User: Here is the target, a thermonuclease family protein from Sphingomonadales: MFLWDGSPSAATPDDPDAFSCSAPYIHDGDNIRCKEIGRGRLYGIDAPEMPGACRPGRRCTPGDPIASRDHLRSLVASGNVRCRRIETDRYERAILQCWANGIDLACAQVKAGHAVERYGNLRCS

And here is the starting design, an 85-residue minibinder: MLKIKVKGKNFLVDIMEQEDVIFVELFDAEYEDDPDIGFLANLVYDKETGKATIKAYRKWKILEDFTKKEVKEELTEILKEYLGQ

Structure prediction before any mutation:
């Protein structure tokens, strides 16, 4: 069954709206900062929260936040990071799809067990 | 984080310095323990060019009485103080 609706899973790093993400800065497992965009959240995933970013009583993704951050850091260390702005979420946060050397970062985080899929429509190959 | 109050609203500012860039981020202080939700703006300073530009901006309710230019001015003053200008 094929659905072609212009969703994030149909995009590639060569999309004309994609941009180079220079000086990528990673502090947690599901956000990226670049010179070009400032800050954005990776599409479709939730990573464990860093210490101090999950108030007691708040529901947060379980797991090792340091391992999640470090895996995302290793992915972007290749230096060929490209991103595309997808949308804003219900909190008006910028949502990005990003690739490092053609590898979708959100997909790589989920495949490695360092984030959970949210809203169920990552199309990872 | 630096706490500031502007137009009666409380904000937090965080500065993240890298080798060739400085990120100055603005947050709604009500979300201190949830910075992904509280994030409002990022002023990006390119150390090579000396230029600072707002590169991320959420038009959220706490900012309804601010222009993007006003936010940039507030963050730029904080950046200048950080740089010892």
């Amino acid at each position: 069954m094929f659905l072609w609706d212009g969703s994030p899973s149909a995009a590639t790093p060569d999309d004309p709206d994609a941009f180079s993400c220079s000086a990528p800065y990673i502090h947690d497992g599901d956000n990226i900062r670049c010179k070009e965009i400032g800050r954005g959240r990776l599409y479709g995933i939730d990573a464990p929260e860093m210490p101090g970013a999950c108030r007691p009583g708040r529901r947060c993704t379980p797991g090792d936040p340091i391992a999640s951050r470090d895996h995302l850091r290793s992915l972007v260390a290749s230096g060929n990071v490209r991103c595309r702005r997808i949308e804003t979420d219900r909190y008006e946060r910028a949502i990005l799809q990003c690739w490092a050397n053609g590898i979708d970062l959100a997909c790589a985080q989920v495949k490695a067990g360092h984030a959970v899929e949210r809203y169920g429509n990552l199309r990872c190959s | 984080m630096l706490k500031i109050k502007v137009k009666g609203k409380n904000f937090l500012v965080d500065i993240m310095e890298q080798e060739d860039v400085i990120f100055v981020e603005l947050f709604d202080a009500e979300y201190e323990d949830d910075p992904d939700i509280g994030f409002l703006a990022n002023l990006v300073y390119d150390k090579e060019t000396g230029k600072a530009t707002i590169k991320a901006y959420r038009k959220w309710k706490i900012l309804e009485d601010f222009t993007k230019k006003e936010v940039k001015e507030e963050l730029t003053e904080i950046l200048k103080e950080y740089l010892g200008q």

Where do they meet?

Model: The binder's sheet lies against the target's Y25, R33, K35 and G38, while an acidic binder loop reaches the target's R39, R41, R55 and R58. The target's Y91 and E92 line another edge. Every structure and binding outcome here is a computer prediction, not a measurement.

User: The binder's Y57, on strand 5, has no lasting contact with the target. What happens to binding with Y57F?

Model: It is predicted to improve, so the swap is kept. F57 makes no lasting contact either. The binder's E30 gains a backbone hydrogen bond to the target's R55, but any link to the missing hydroxyl is indirect.

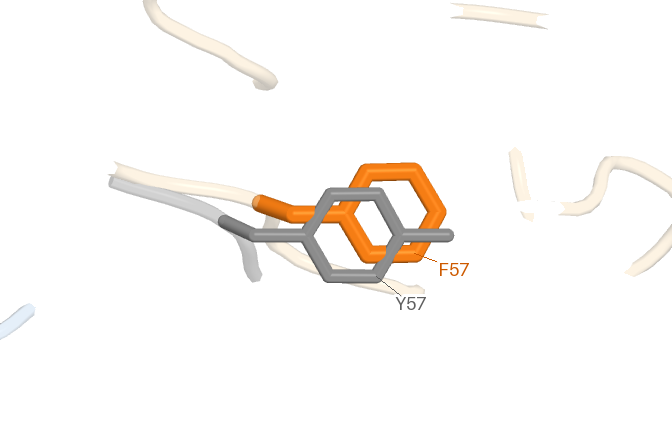
Y57F, with no target residue near enough to draw; close-ups show the old side chain in gray, the new in orange and target residues in blue. In every panel, a dashed line is a polar contact in that particular model; a bond that most other predictions lack is treated as absent in the text.

User: The binder's loop residue E32 grazes the target's G52, and K55 on strand 5 rests on the target's I37. Does E32Y+K55W bind more tightly or more loosely than the best design so far?

Model: More loosely, by prediction. W55 lies against the target's E36 and I37, while Y32 finds no stable partner. The binder's loop loses hydrogen bonds to the target's N31 and R55, which may explain the drop, though neither swap can be singled out.

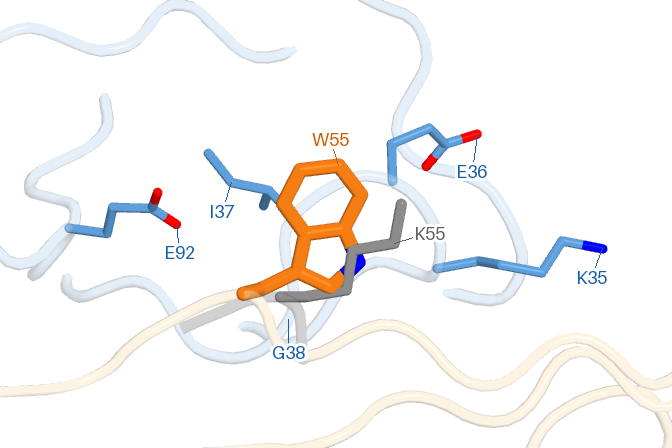
K55W beside the target's K35, E36, I37, G38 and E92.

User: The binder's E25, on strand 3, forms salt bridges with the target's R33 and R39. Does E25G+E32L, which also replaces the residue near the target's G52, improve complementarity?

Model: No, predicted binding worsens sharply. G25 only brushes R33, and L32 has no settled contact. The binder's D14 and N42 pick up R33, evidently without compensating. Losing the glutamate's charge is the likely cause, although this step changes two things.

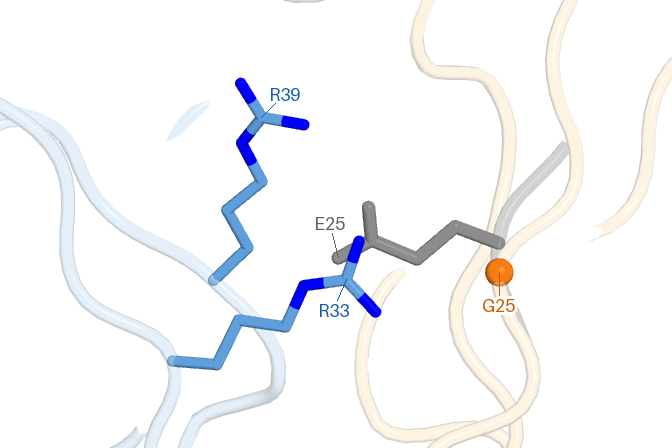
E25G with the target's R33 and R39.

User: The binder's A56, on strand 5, lightly touches the target's I37 and R39. Explain briefly how A56K changes binding.

Model: It erodes modelled binding. K56 forms a salt bridge and a hydrogen bond with the target's E92, but the binder's loop loses its backbone hydrogen bonds to the target's R55 and its salt bridge to the target's R58. Fitting in a long side chain may cost more than the new contacts return.

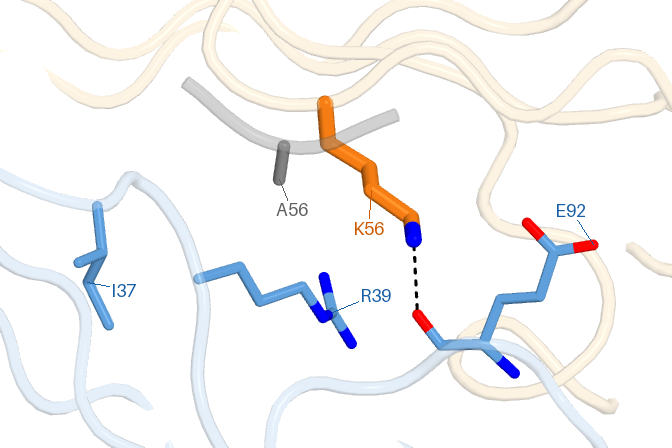
A56K among the target's I37, R39 and E92.

User: The binder's loop residue D36 hydrogen bonds to the target's N31 and pairs with its R39 and R41, while E25 pairs with R33 and R39. Is the effect of E25Y+D36E on affinity positive, negative or null?

Model: Negative, as computed. The binder adopts a different pose, with its Y25 at the target's L3, W4 and N121, and its E36 against the target's F2. Disturbing both acids together probably undermines the original placement.

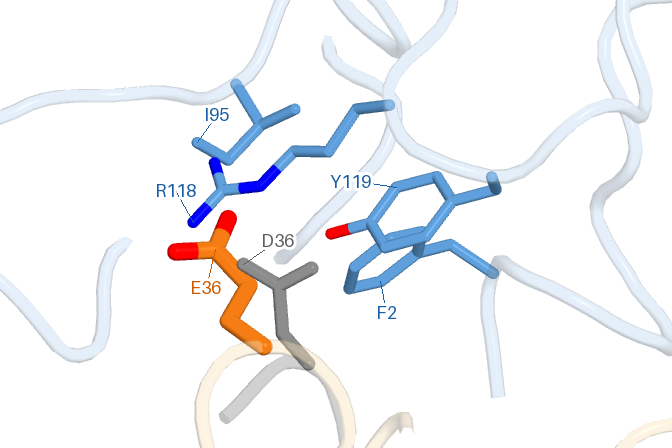
D36E near the target's F2, I95, R118 and Y119, with the old binder overlaid on the new pose.

User: M1, at the binder's N-terminus, makes no regular contact with the target. What happens if we go with M1L?

Model: Predicted binding gets weaker. L1 also stays off the target. The binder's D33 loses its salt bridge to the target's R55, but the contacts don't reveal why.

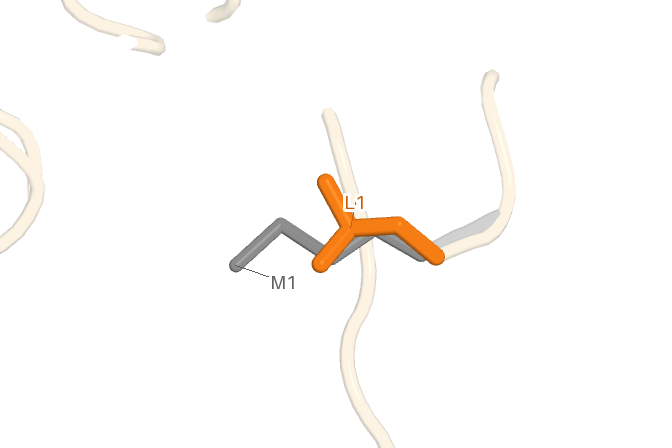
M1L, with no target residue close enough to show.

User: The binder's R58, on strand 5, hydrogen bonds to the backbone of the target's Y91 and lies along Y91, E92 and R93. Is R58L a tighter or looser binder?

Model: Looser, in the model. Leucine still touches E92 and R93, but its side chain cannot donate a hydrogen bond, and the Y91 contact disappears. The binder's loop also loses some hold on the target's A53 and R55. Arginine's reach and polar tip both seem useful here.

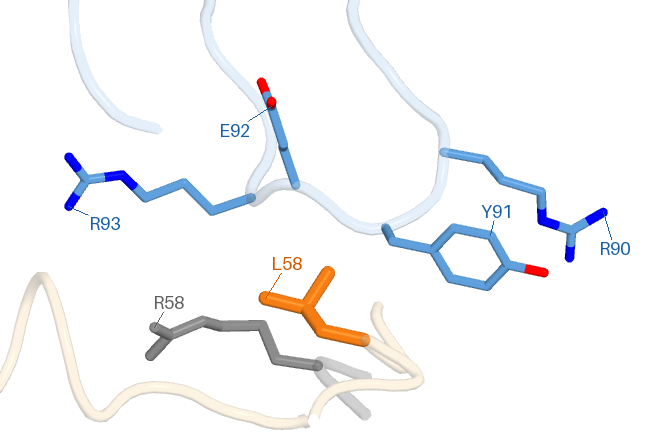
R58L next to the target's R90, Y91, E92 and R93.

User: Back to the binder's A56, just touching the target's I37 and R39. Does A56E improve the fit?

Model: No, binding is expected to worsen. E56 only skims the target's I37, R39 and A94, forming no salt bridge. As with lysine, the loop's backbone hydrogen bonds to the target's R55 vanish. Since opposite charges both fare poorly, length may matter more than the sign of the charge.

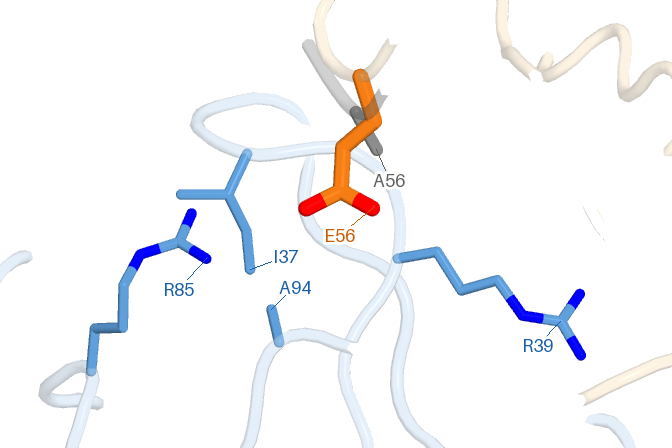
A56E with the target's I37, R39, R85 and A94.

User: The binder's V21, on strand 3, nestles against the target's A23 and K35. What does V21E do?

Model: It severely erodes predicted binding. The model cannot place the binder with confidence, so there are no new contacts to read. Despite the nearby lysine, this spot probably needs a compact nonpolar group, and burying a carboxylate would be costly.

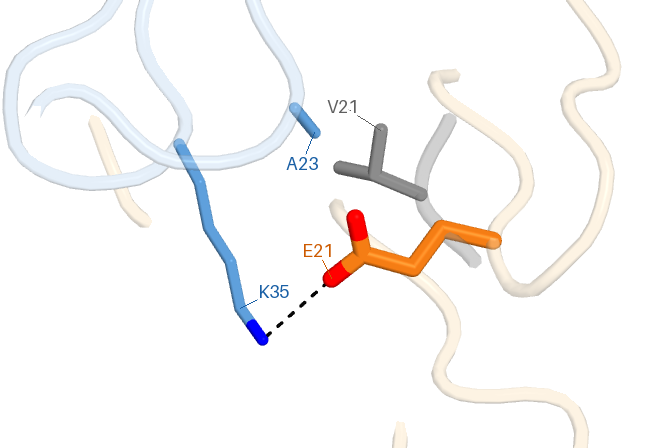
V21E beside the target's A23 and K35.

User: The binder's F27, also on strand 3, makes glancing contact with the target's R39. Is F27Y positive, negative or null for affinity?

Model: Positive, by prediction, and it joins Y57F in the best design so far. Y27 hydrogen bonds to the target's R33 and R39. The ring apparently holds the added hydroxyl just within reach of the arginines that the binder's E25 already engages.

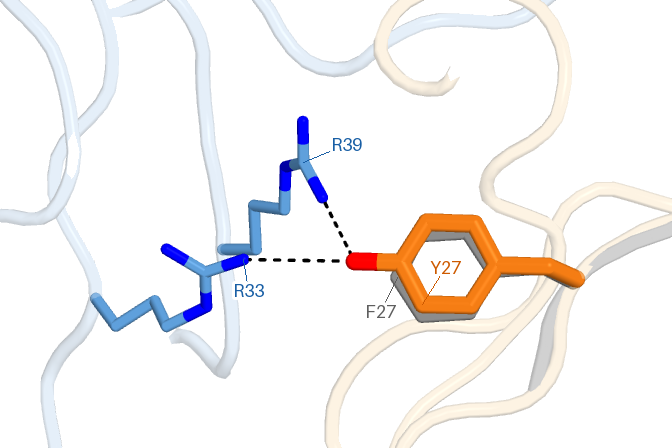
F27Y with the target's R33 and R39.

User: What happens with E25M alone, replacing the binder's glutamate that bridges the target's R33 and R39?

Model: Computed binding gets much weaker. M25 leans on the target's Y25 and R33, but the salt bridges are gone, as is the hydrogen bond from the binder's Y27 to R39. This isolates position 25 and agrees with the glycine and tyrosine variants: the negative charge appears to be what counts.

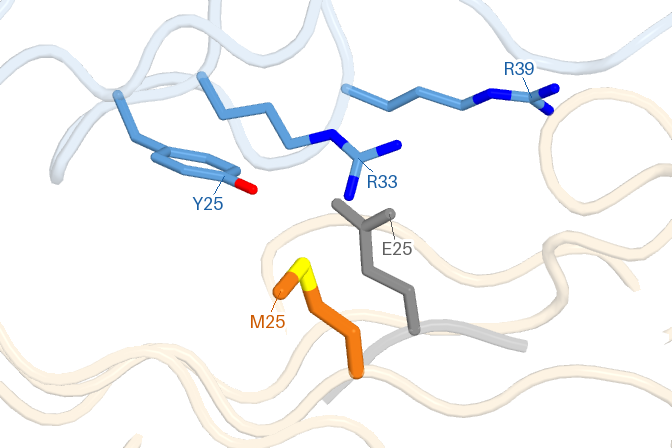
E25M near the target's Y25, R33 and R39.

User: The binder's N42, on strand 4, sits on the target's G38 and hydrogen bonds to its backbone. Does N42I bind more tightly or more loosely?

Model: Neither; it is predicted to bind about as well, so N42 stays. Isoleucine gives up the hydrogen bond and presses on the target's R33 and G38, while some contacts with the target's Y91 and R93 fade. The added packing may offset the losses.

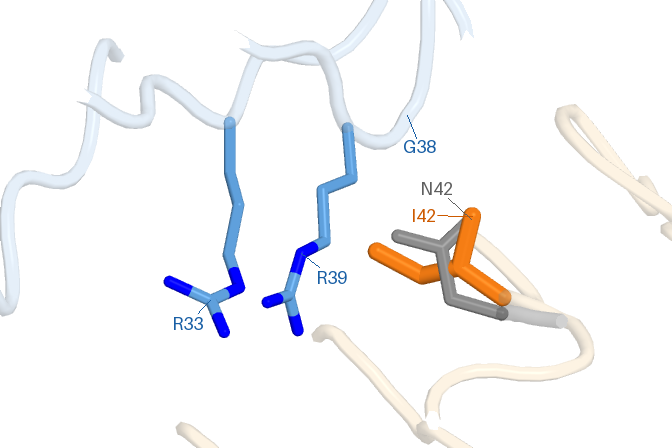
N42I against the target's R33, G38 and R39.

User: The binder's loop residue I37 now just brushes the target's R93. Does I37E improve complementarity?

Model: No, modelled binding is essentially unchanged, and the swap is not kept. E37 forms a salt bridge with R93, but the binder's D36 loses its own to that arginine. It looks like one acid simply takes over from another.

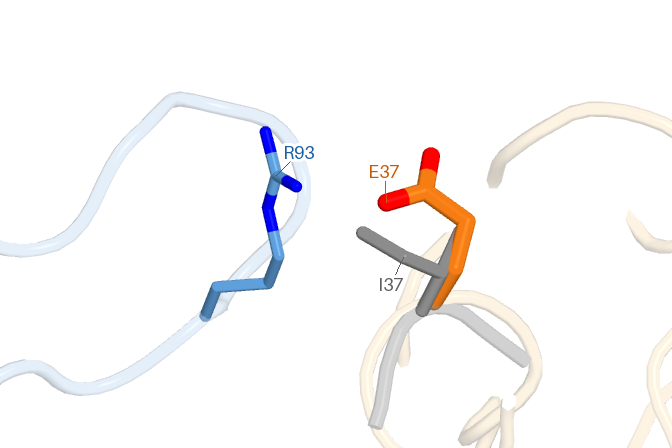
I37E beside the target's R93.

User: The binder's Y27 hydrogen bonds to the target's R33 and R39. Briefly, how does Y27H change binding?

Model: It leaves predicted binding about as is, and tyrosine remains. The shorter histidine only grazes R39, without those hydrogen bonds. That is a reason for caution: they may not be the whole explanation for tyrosine's advantage over phenylalanine.

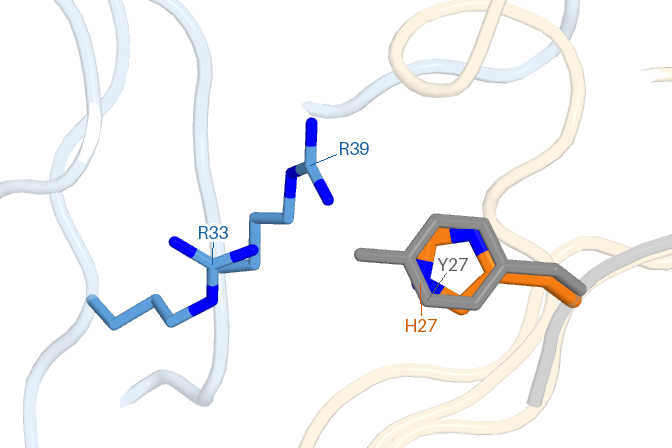
Y27H with the target's R33 and R39.

User: The binder's D36 currently hydrogen bonds to the target's N31 and pairs with its R39, R41 and R93, though it sits near the target's D30. Is D36A positive, negative or null?

Model: Strongly negative, as computed. A36 has only faint contact with the target's Y91 and R93. The binder's E25 and Y27 also let go of R39, and its E30 loses the target's R55. The aspartate seems to organize this whole network, easily outweighing repulsion from the neighboring acid.

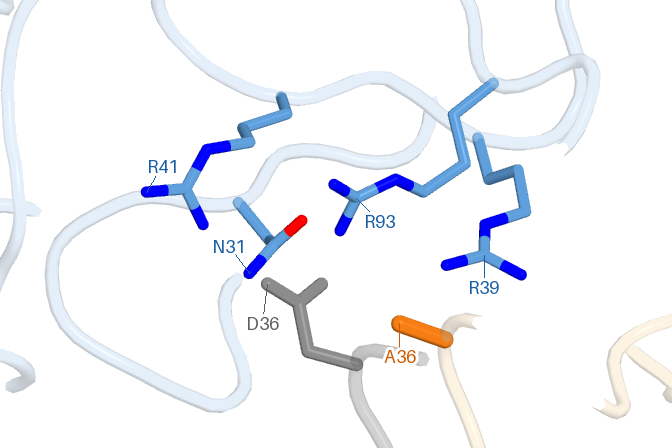
D36A among the target's N31, R39, R41 and R93.

User: The binder's L2, on strand 1, has no persistent target contact, and A56 still skims the target's I37 and R39. What happens with L2I+A56N?

Model: Predicted binding improves, and both swaps are kept. I2 stays off the target, while N56 rests on the target's R39 and hydrogen bonds to the backbone of its I37 and R39. The binder's Q18 gains a hydrogen bond to the target's P24 backbone, though N42 loses its bond to G38. A short, neutral amide plausibly fits where lysine and glutamate do not, but its share cannot be separated from that of L2I.

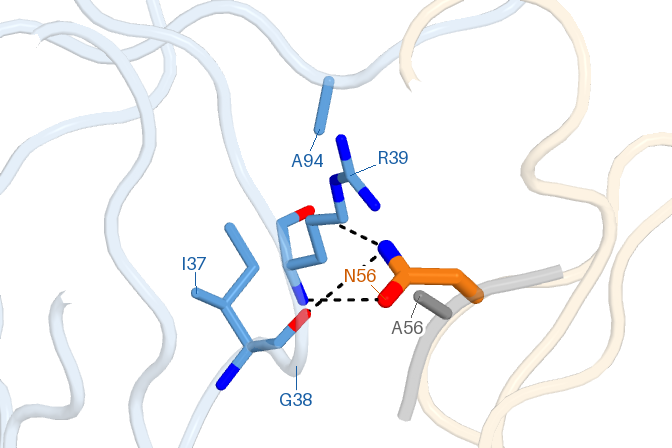
A56N with the target's I37, G38, R39 and A94.

User: Which design is best overall?

Model: The one carrying L2I+F27Y+A56N+Y57F, predicted to bind far better than the start, with a confidently modelled interface: MIKIKVKGKNFLVDIMEQEDVIFVELYDAEYEDDPDIGFLANLVYDKETGKATIKNFRKWKILEDFTKKEVKEELTEILKEYLGQ

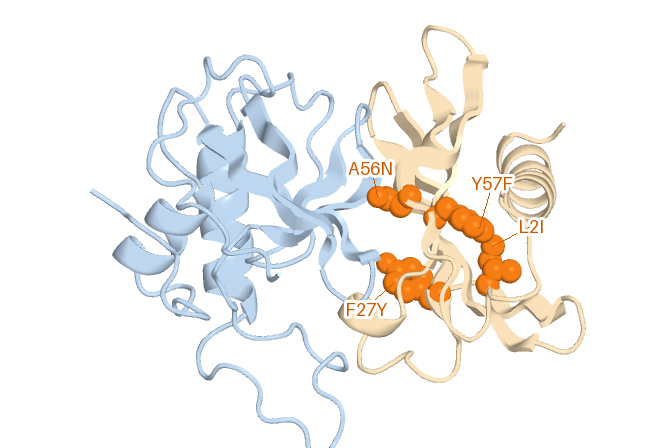
The whole final complex, with the target in pale blue, the binder in pale orange and side chains that differ from the start as orange spheres.

User: So what does this target want from a binder?

Model: Above all, the predictions favor well-placed acids facing its arginines: the binder's E25 for the target's R33 and R39, and D36 for the target's N31, R39 and R41. They also favor a small hydrophobic residue at binder position 21 and arginine at 58, reaching the target's Y91 backbone. Tyrosine suits binder position 27, with histidine about as good. Asparagine looks suitable at 56, though it appears only alongside L2I. Phenylalanine at 57 helps for unclear reasons, and positions 37 and 42 tolerate the swaps tried.

The predictions argue against neutralizing the binder's E25 or D36, putting an acid at 21, or placing long charged side chains at 56. Weaker variants also often lose contacts between the binder's acidic loop and the target's R55, so a new salt bridge is worth judging by what it displaces.